The target is a Dabb family protein from Bacillota.

Target sequence: MIKHIVFWRMKPEANGNDMHTNIKIAAEKLDEVAKQFPKLRSITHHTCIFSGAHYWDYVEEMEFDDLDALKEWAAFPPHKALHDFVESIRTERAAVDYEF

Starting antibody Fv, numbered sequentially along each chain: VH: QVQLVQSGAEMKKPGASVKVSCKASGYTFTDSYIHWVRQAPGQGLEWMGWIYPKSGNTNYAQKFQDWVTMTRDTSINTAYMELRLRSDDTAVYYCARINGPRIRGAFADWGQGTLVTVSS VL: DIQMTQSPSFLSASVGDRVTITCRASQGIFDELAWYQQKPGKAPKLLIYAADNLQRGVPSRFGGSGSGTEFTLTISSLQPEDFATYYCQQGLIEPYTFGPGTKVEIK

In silico complex, binder last:
Amino acid sequence: MIKHIVFWRMKPEANGNDMHTNIKIAAEKLDEVAKQFPKLRSITHHTCIFSGAHYWDYVEEMEFDDLDALKEWAAFPPHKALHDFVESIRTERAAVDYEF
Amino acid sequence: QVQLVQSGAEMKKPGASVKVSCKASGYTFTDSYIHWVRQAPGQGLEWMGWIYPKSGNTNYAQKFQDWVTMTRDTSINTAYMELRLRSDDTAVYYCARINGPRIRGAFADWGQGTLVTVSS
Amino acid sequence: DIQMTQSPSFLSASVGDRVTITCRASQGIFDELAWYQQKPGKAPKLLIYAADNLQRGVPSRFGGSGSGTEFTLTISSLQPEDFATYYCQQGLIEPYTFGPGTKVEIK
Repeated sequence: MIKHIVFWRMKPEANGNDMHTNIKIAAEKLDEVAKQFPKLRSITHHTCIFSGAHYWDYVEEMEFDDLDALKEWAAFPPHKALHDFVESIRTERAAVDYEF
Repeated sequence: QVQLVQSGAEMKKPGASVKVSCKASGYTFTDSYIHWVRQAPGQGLEWMGWIYPKSGNTNYAQKFQDWVTMTRDTSINTAYMELRLRSDDTAVYYCARINGPRIRGAFADWGQGTLVTVSS
Repeated sequence: DIQMTQSPSFLSASVGDRVTITCRASQGIFDELAWYQQKPGKAPKLLIYAADNLQRGVPSRFGGSGSGTEFTLTISSLQPEDFATYYCQQGLIEPYTFGPGTKVEIK
């Protein structure tokens, strides 16, 4: 199985919304896209409880069957639309992918 | 009742500036972004940018970045759009508001529009 | 930037006809699409938001559908007051962009 963990730092405002609203939109759309992709075994997302230079704002954790499932996810058109939205609201991205 | 009431029509020459006002009522002015959208005669609609009245923060479409300045006066619930005019800037200029979290990214409230005519 | 297209650019229809206008986005926008009606000399009026939600005060003959890249506005029984230009608009990612418009004439 593959674990995919992504951390985001967000713009304070984007698309006429504050950061909290934009994270909520991203989380809702992620949940909706995930229902359409059965090879995604599990998904969680959380907002950081702290702010500051050491902290990220938002984290997503996903589990896939294998590396091919992760590659299919990357090419999945509803996920592409989500990716484009998140690109418009974020400042930084960090990711860790590992087998387990 | 939400209302956005704009200043009257203007006639200007290229190189001049115009400052259009948008007075808001019927909601808490500092709670909503004010957007500006223009429409050239016989043409479609073009988004220009927004101001957030609480902070004064702005975001402009790249096309207008060096030409437009958006400001507000929270004491009189009024937003302003100032544009340094070129010959092709003849248009009706609208202020508009996205009404709450249910109507995301859609403009539920519009001002009546302000015609700005640029002639040499 | 997300480009929006509309089809047809103009149509003529009789009172009582069912009218369909199509809007396409250059990339996926989920359901973040709005429809506006604009009459000459007036500001645009919001009809539909989030692809298929009827704005308060809009007659029930107006309906929206679609998701992703293709969307439709339908007027189930065209009325004389529906003579206007109709615009779609994506509200997902700035710059917010509008379709070029569909002019509806009643004859």

All structures and binding outcomes here are computational predictions, and none has been measured.

## Candidate 1

Light-chain E94, in CDR-L3, rests against the target's loop residue N15 and hydrogen-bonds to the backbone of N15 and G16. How does E94D compare with the starting design?

It comes out ahead in the prediction and becomes the parent, the design on which the next changes are made. D94 keeps the N15 contacts but loses the G16 bond. Heavy-chain S55 gains a hydrogen bond to target E13, while two packing contacts elsewhere lapse. The shorter acid may seat the loop more comfortably.

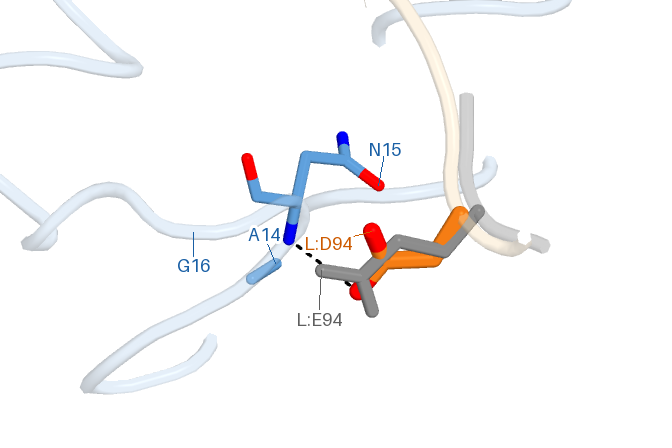
Light-chain E94D near target A14, N15 and G16, with the old side chain gray, the new one orange and target residues blue. These views use one predicted model apiece and draw its polar contacts as dashes; the description keeps to bonds found in a majority of the models.

## Candidate 2

Light-chain G28 only grazes target A81, while light-chain L92 lies against F85 and bonds to N15 through its backbone. What follows from G28I with L92P?

The pair scores far below the parent, and no reliable binding arrangement emerges. Proline may distort CDR-L3, or isoleucine may crowd a spot suited to glycine; their effects cannot be separated.

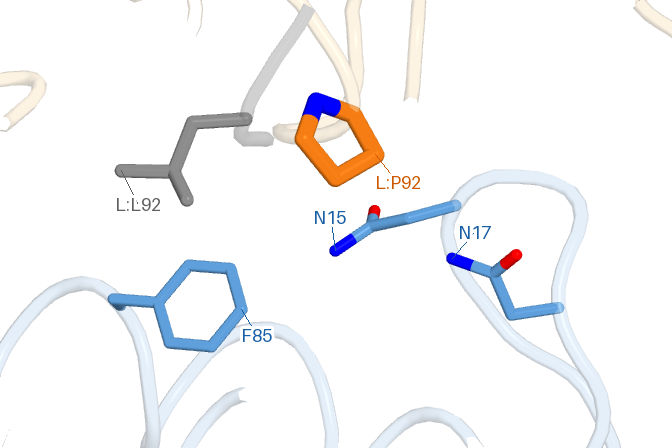
Light-chain L92P with target N15, N17 and F85.

## Candidate 3

Heavy-chain Y33, in CDR-H1, covers target E13, G16 and N17, hydrogen-bonding to E13 and the N17 backbone. What does Y33F do?

This candidate scores above the parent and replaces it. F33 covers the same residues without the hydrogen bonds, while heavy-chain W50 regains contact with target E13 and light-chain F30 with V33. The ring seems to be what counts, and the hydroxyl's bonds may not repay the cost of taking it out of water.

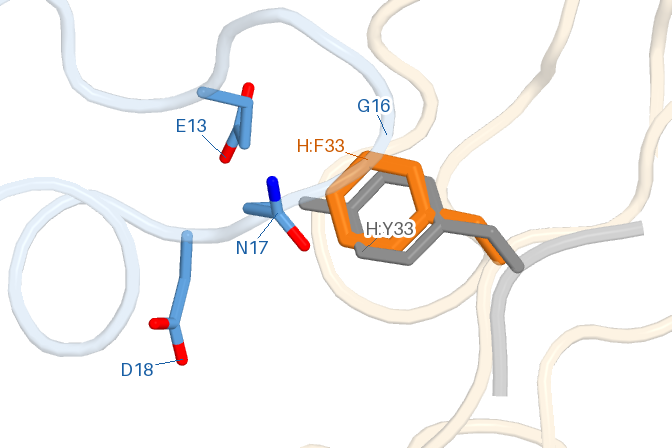
Heavy-chain Y33F beside target E13, G16, N17 and D18.

## Candidate 4

Light-chain Q27, in CDR-L1, hydrogen-bonds to D84 on a target helix. How does Q27M fare?

It comes out far behind in the prediction. The antibody shifts, leaving M27 just brushing target A75. Heavy-chain W50 loses E13 and A14, and heavy-chain S55 loses its E13 bond. Methionine cannot donate the amide's hydrogen bond, which may help hold the whole Fv in position.

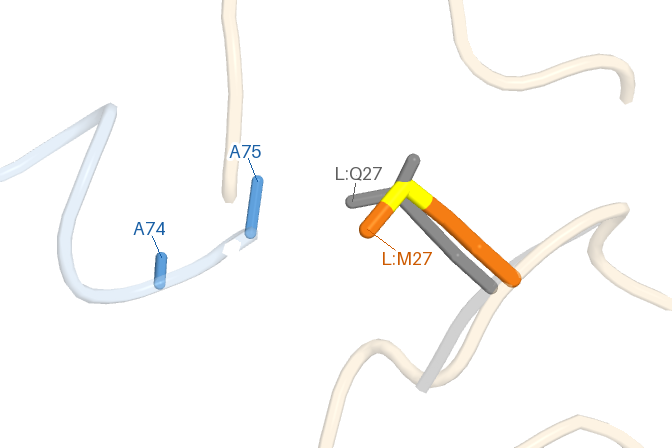
Light-chain Q27M near target A74 and A75, with the parent laid onto the new pose.

## Candidate 5

Heavy-chain R104, in CDR-H3, leans on target I25 and forms a salt bridge with E28, close to the like-charged K29. Light-chain D94 holds target N15. What happens with R104V and D94Y together?

The candidate scores far below the parent and docks differently. V104 now meets target P12 and M19, and Y94 hydrogen-bonds to D18. Losing the salt bridge, forcing a ring against the N15 loop, or both could explain the move.

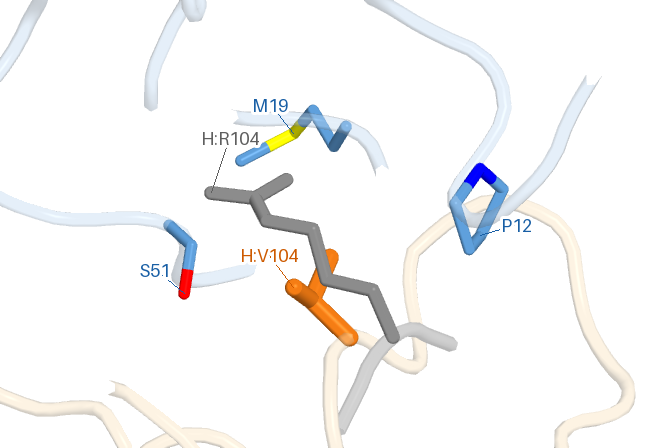
Heavy-chain R104V with target P12, M19 and S51, the parent overlaid on the new pose.

## Candidate 6

Light-chain D94 sits against target N15 and hydrogen-bonds with it. What does the reversal D94E do now that heavy-chain F33 is present?

The prediction puts it behind the parent. E94 recovers the G16 backbone bond, but heavy-chain W50 loses target A14 and light-chain Y96 stops packing against N15. The extra methylene probably disturbs its neighbours' fit, outweighing the added bond.

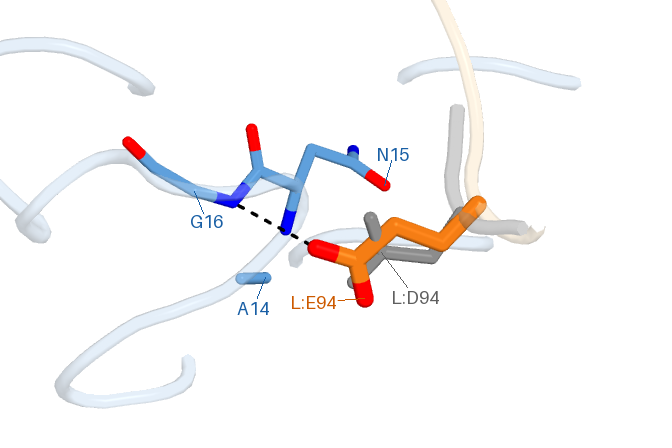
Light-chain D94E alongside target A14, N15 and G16.

## Candidate 7

Light-chain L92 contacts target F85 and bonds to N15 through its backbone; light-chain I93 lies across D84, F85 and S88. Where do L92S and I93L leave the design?

Far behind, in the prediction. S92 makes only glancing contacts, and L93 no longer reaches S88. Light-chain D31 also loses its salt bridge to target K29, and light-chain E32 its packing there. Less hydrophobic bulk at 92, or different branching at 93, may loosen the light chain's hold on the helices.

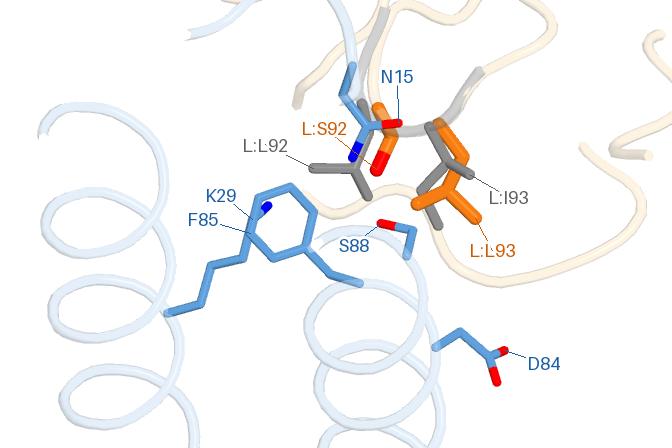
Light-chain L92S and I93L among target N15, K29, D84, F85 and S88.

## Candidate 8

Heavy-chain N57, in CDR-H2, touches and hydrogen-bonds to target E13. Light-chain E32, in CDR-L1, lies against target K29 in a salt bridge. How do N57K and E32K perform together?

They score far below the parent, and the complex cannot be placed with confidence. K32 would face another positive charge at K29, a plausible cause, though the long lysine at 57 may also fit poorly.

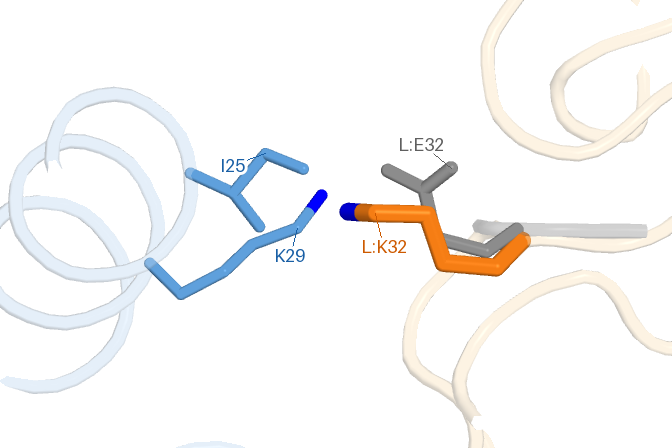
Light-chain E32K near target I25 and K29, with the candidate laid onto the parent's pose.

## Candidate 9

Light-chain I93 spans target D84, F85 and S88, and light-chain D94 bonds to N15. What comes of I93L with D94F?

This pair comes out far behind in the prediction, with no dependable docking. Phenylalanine is bulky and has no side-chain group to bond with the loop's backbone. I93L also featured in candidate 7, however, so either change could be responsible.

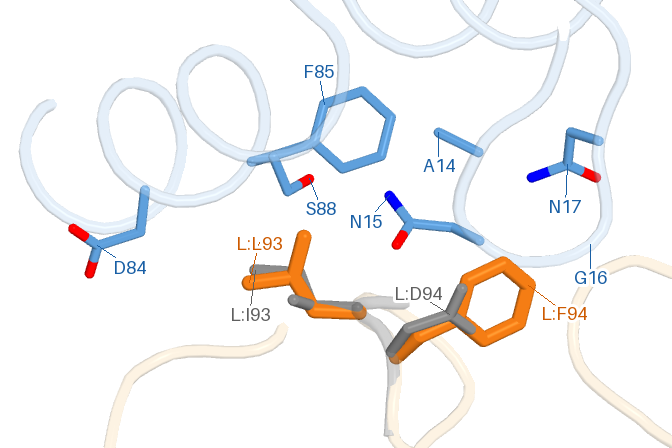
Light-chain I93L and D94F on the parent's pose, with target A14 to N17, D84, F85 and S88.

## Candidate 10

Light-chain E32 pairs with target K29, while light-chain L92 touches F85 and makes a backbone bond to N15. What is the effect of E32F and L92F?

Together they score above the parent, and both are carried forward. F32 gives up the salt bridge and settles against target I25. F92 keeps the leucine's contacts and adds A81. Heavy-chain P101 picks up target T21, as heavy-chain R104 leaves I25. Covering more nonpolar helix surface probably compensates for the lost charge pair, though neither ring can be credited alone.

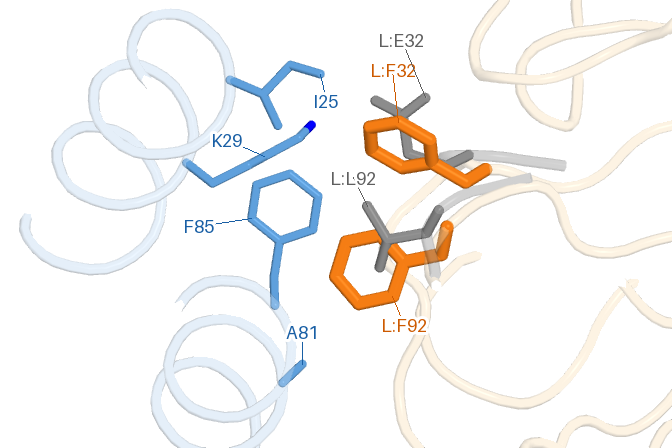
Light-chain E32F and L92F with target I25, K29, A81 and F85.

## Candidate 11

Heavy-chain W50, in CDR-H2, lies over target E13, A14 and G16, and heavy-chain R104 pairs with E28. How does the combination of W50S and R104T compare?

It comes out behind in the prediction. Neither small side chain keeps a lasting target contact. Heavy-chain I103 takes over target T21 from P101, and light-chain F32 gains K29, but these adjustments apparently cannot replace the broad ring and the salt bridge together.

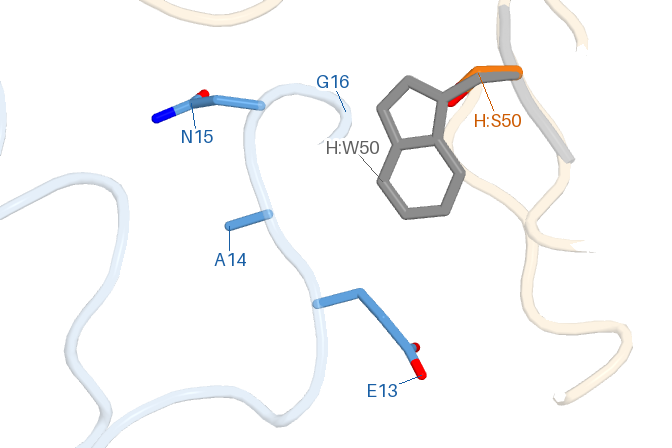
Heavy-chain W50S beside target E13, A14, N15 and G16.

## Candidate 12

Heavy-chain S55, in CDR-H2, hydrogen-bonds to target E13. What does S55D do?

It scores about level with the parent, which stays. The bond disappears and D55 puts a negative charge near E13. The contacts do not explain this tolerance, though water may screen the two acids.

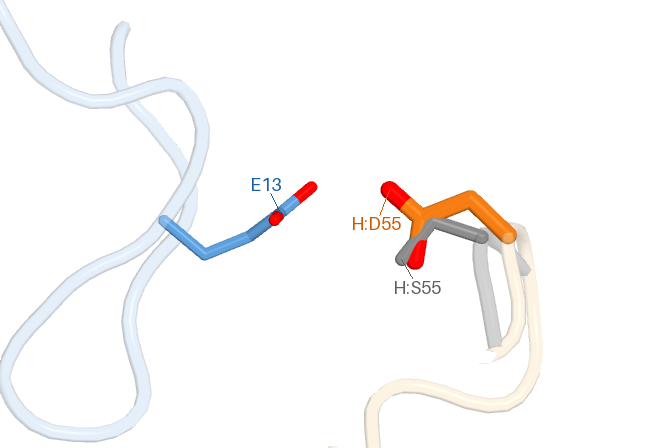
Heavy-chain S55D next to target E13.

## Candidate 13

Light-chain F92 covers target A81 and F85, and light-chain I93 touches D84, F85 and S88. How do F92I and I93K fare?

The pair scores below the parent. I92 keeps F85 and the backbone bond to N15 but misses A81. K93 touches N15 and S88, forming no salt bridge with D84, and light-chain Q27 loses its D84 bond. Thinner hydrophobic cover on this helix is a likely cause.

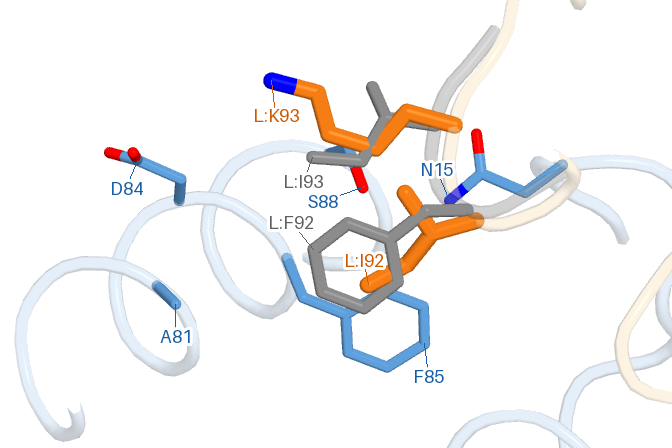
Light-chain F92I and I93K with target N15, A81, D84, F85 and S88.

## Candidate 14

Heavy-chain P101, in CDR-H3, rests on target T21. Light-chain Y96, in CDR-L3, touches target N15 and hydrogen-bonds to its backbone. What results from P101T with Y96V?

The prediction is roughly a tie, so the parent is kept. T101 still meets T21, while V96 has no persistent target contact. Unless the changes offset each other, neither original side chain seems essential.

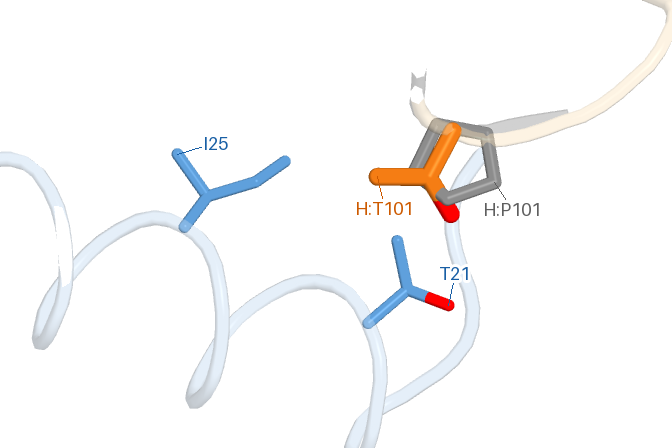
Heavy-chain P101T near target T21 and I25.

## Candidate 15

Light-chain D94 nestles against target N15, with hydrogen bonds involving the backbone of each. What happens with D94N?

It scores far below the parent. N94 makes the same kinds of contact, yet heavy-chain W50 loses target A14 and light-chain Y96 its packing against N15. These losses, also seen with glutamate, hardly explain so large a drop. The position may need both aspartate's charge and its short length.

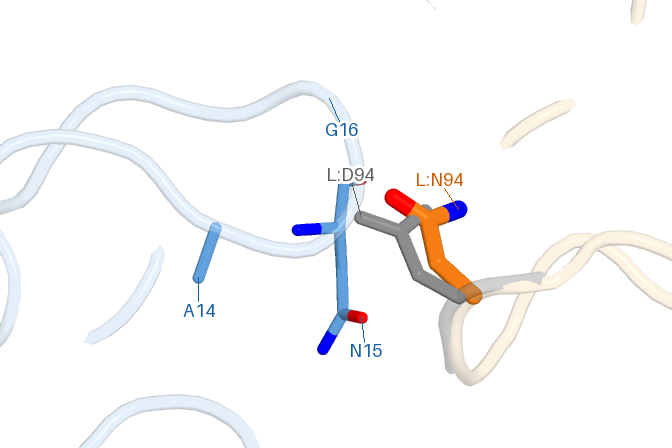
Light-chain D94N by target A14, N15 and G16.

## Candidate 16

Light-chain Y96 lies against target N15 and hydrogen-bonds to its backbone. How does Y96F compare?

It comes out about even in the prediction and is not carried forward. F96 keeps the packing without the bond, suggesting that the hydroxyl contributes little overall.

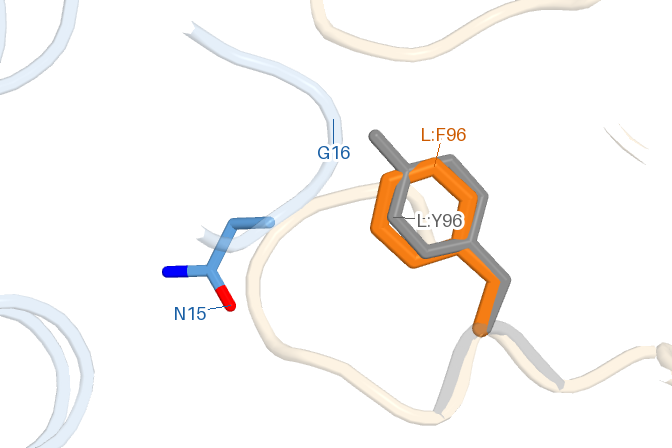
Light-chain Y96F with target N15 and G16.

## Candidate 17

Heavy-chain W50 covers target E13, A14 and G16, while light-chain D94 holds N15 in the same loop. What do W50I and D94W do together?

They fall far behind in the prediction, and no trustworthy arrangement is found. Tryptophan at 94 probably crowds the loop, but isoleucine at 50 also removes a broad contact surface, so the cause is unresolved.

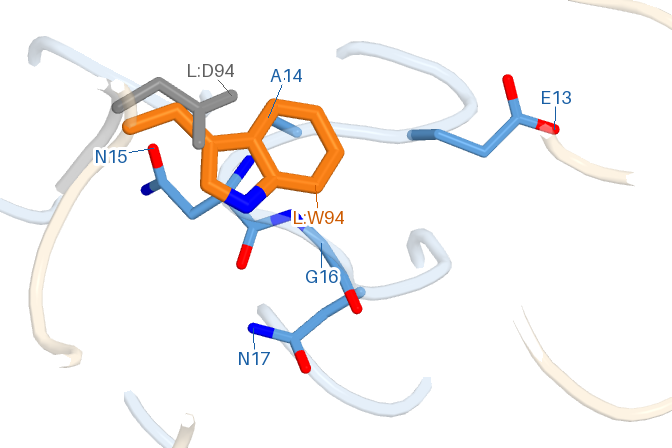
Light-chain D94W near target E13 to N17, with the candidate superimposed on the parent's pose.

## Candidate 18

Light-chain Y96 offers target N15 both a ring and a hydrogen bond. Where does Y96H land?

It scores much the same as the parent, which remains in place. H96 keeps the bond to the N15 backbone but loses the packing. Together with the phenylalanine and valine results, this suggests a permissive position.

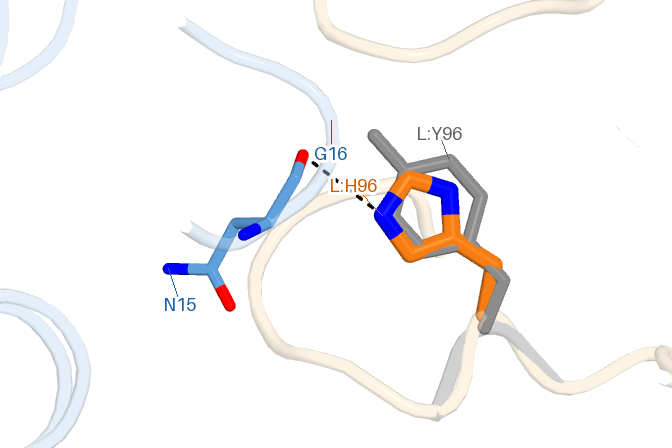
Light-chain Y96H beside target N15 and G16.

## The design and its target

Candidate 10 is the best overall, combining heavy-chain Y33F with light-chain E32F, L92F and E94D. It scores far above the starting design, and its interface is predicted with confidence.

Final sequence: VH: QVQLVQSGAEMKKPGASVKVSCKASGYTFTDSFIHWVRQAPGQGLEWMGWIYPKSGNTNYAQKFQDWVTMTRDTSINTAYMELRLRSDDTAVYYCARINGPRIRGAFADWGQGTLVTVSS VL: DIQMTQSPSFLSASVGDRVTITCRASQGIFDFLAWYQQKPGKAPKLLIYAADNLQRGVPSRFGGSGSGTEFTLTISSLQPEDFATYYCQQGFIDPYTFGPGTKVEIK

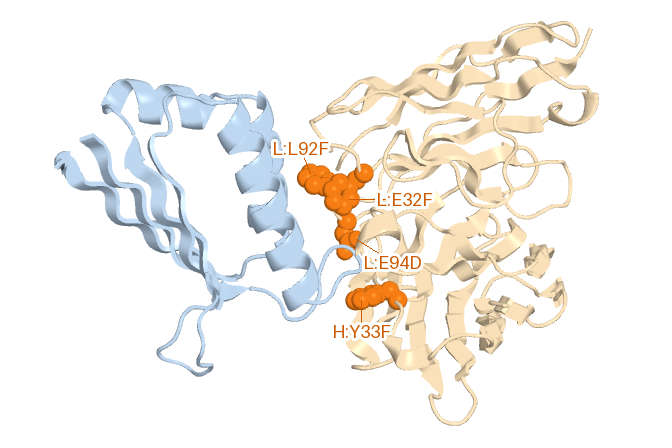
The final complex, with the target pale blue, the antibody pale orange and side chains that differ from the start as orange spheres.

At the target's E13 to N17 loop, the predictions favor a short acid at light-chain 94 and aromatic cover from heavy-chain F33 and W50. Aspartate at 94 beats both glutamate and asparagine, and phenylalanine at 33 beats tyrosine. Heavy-chain N57 supplies a hydrogen bond to E13.

On the helices, they favor hydrophobic side chains: light-chain F32 against I25, F92 against A81 and F85, and I93 beside F85, with F30 covering K29, V33, A81 and L82. Polar partners complete the interface, with light-chain Q27 at target D84, light-chain D31 at K29 and heavy-chain R104 at E28. Support for W50, N57, R104, F32, F92 and I93 comes from paired changes, and F30 and D31 are never varied.

Heavy-chain 55 and light-chain 96 appear tolerant, as may be heavy-chain 101. The predictions disfavor methionine at light-chain 27 and, on the less certain evidence of pairs, aromatic rings at light-chain 94, serine or proline at light-chain 92, leucine or lysine at light-chain 93, and a positive charge at light-chain 32 facing target K29.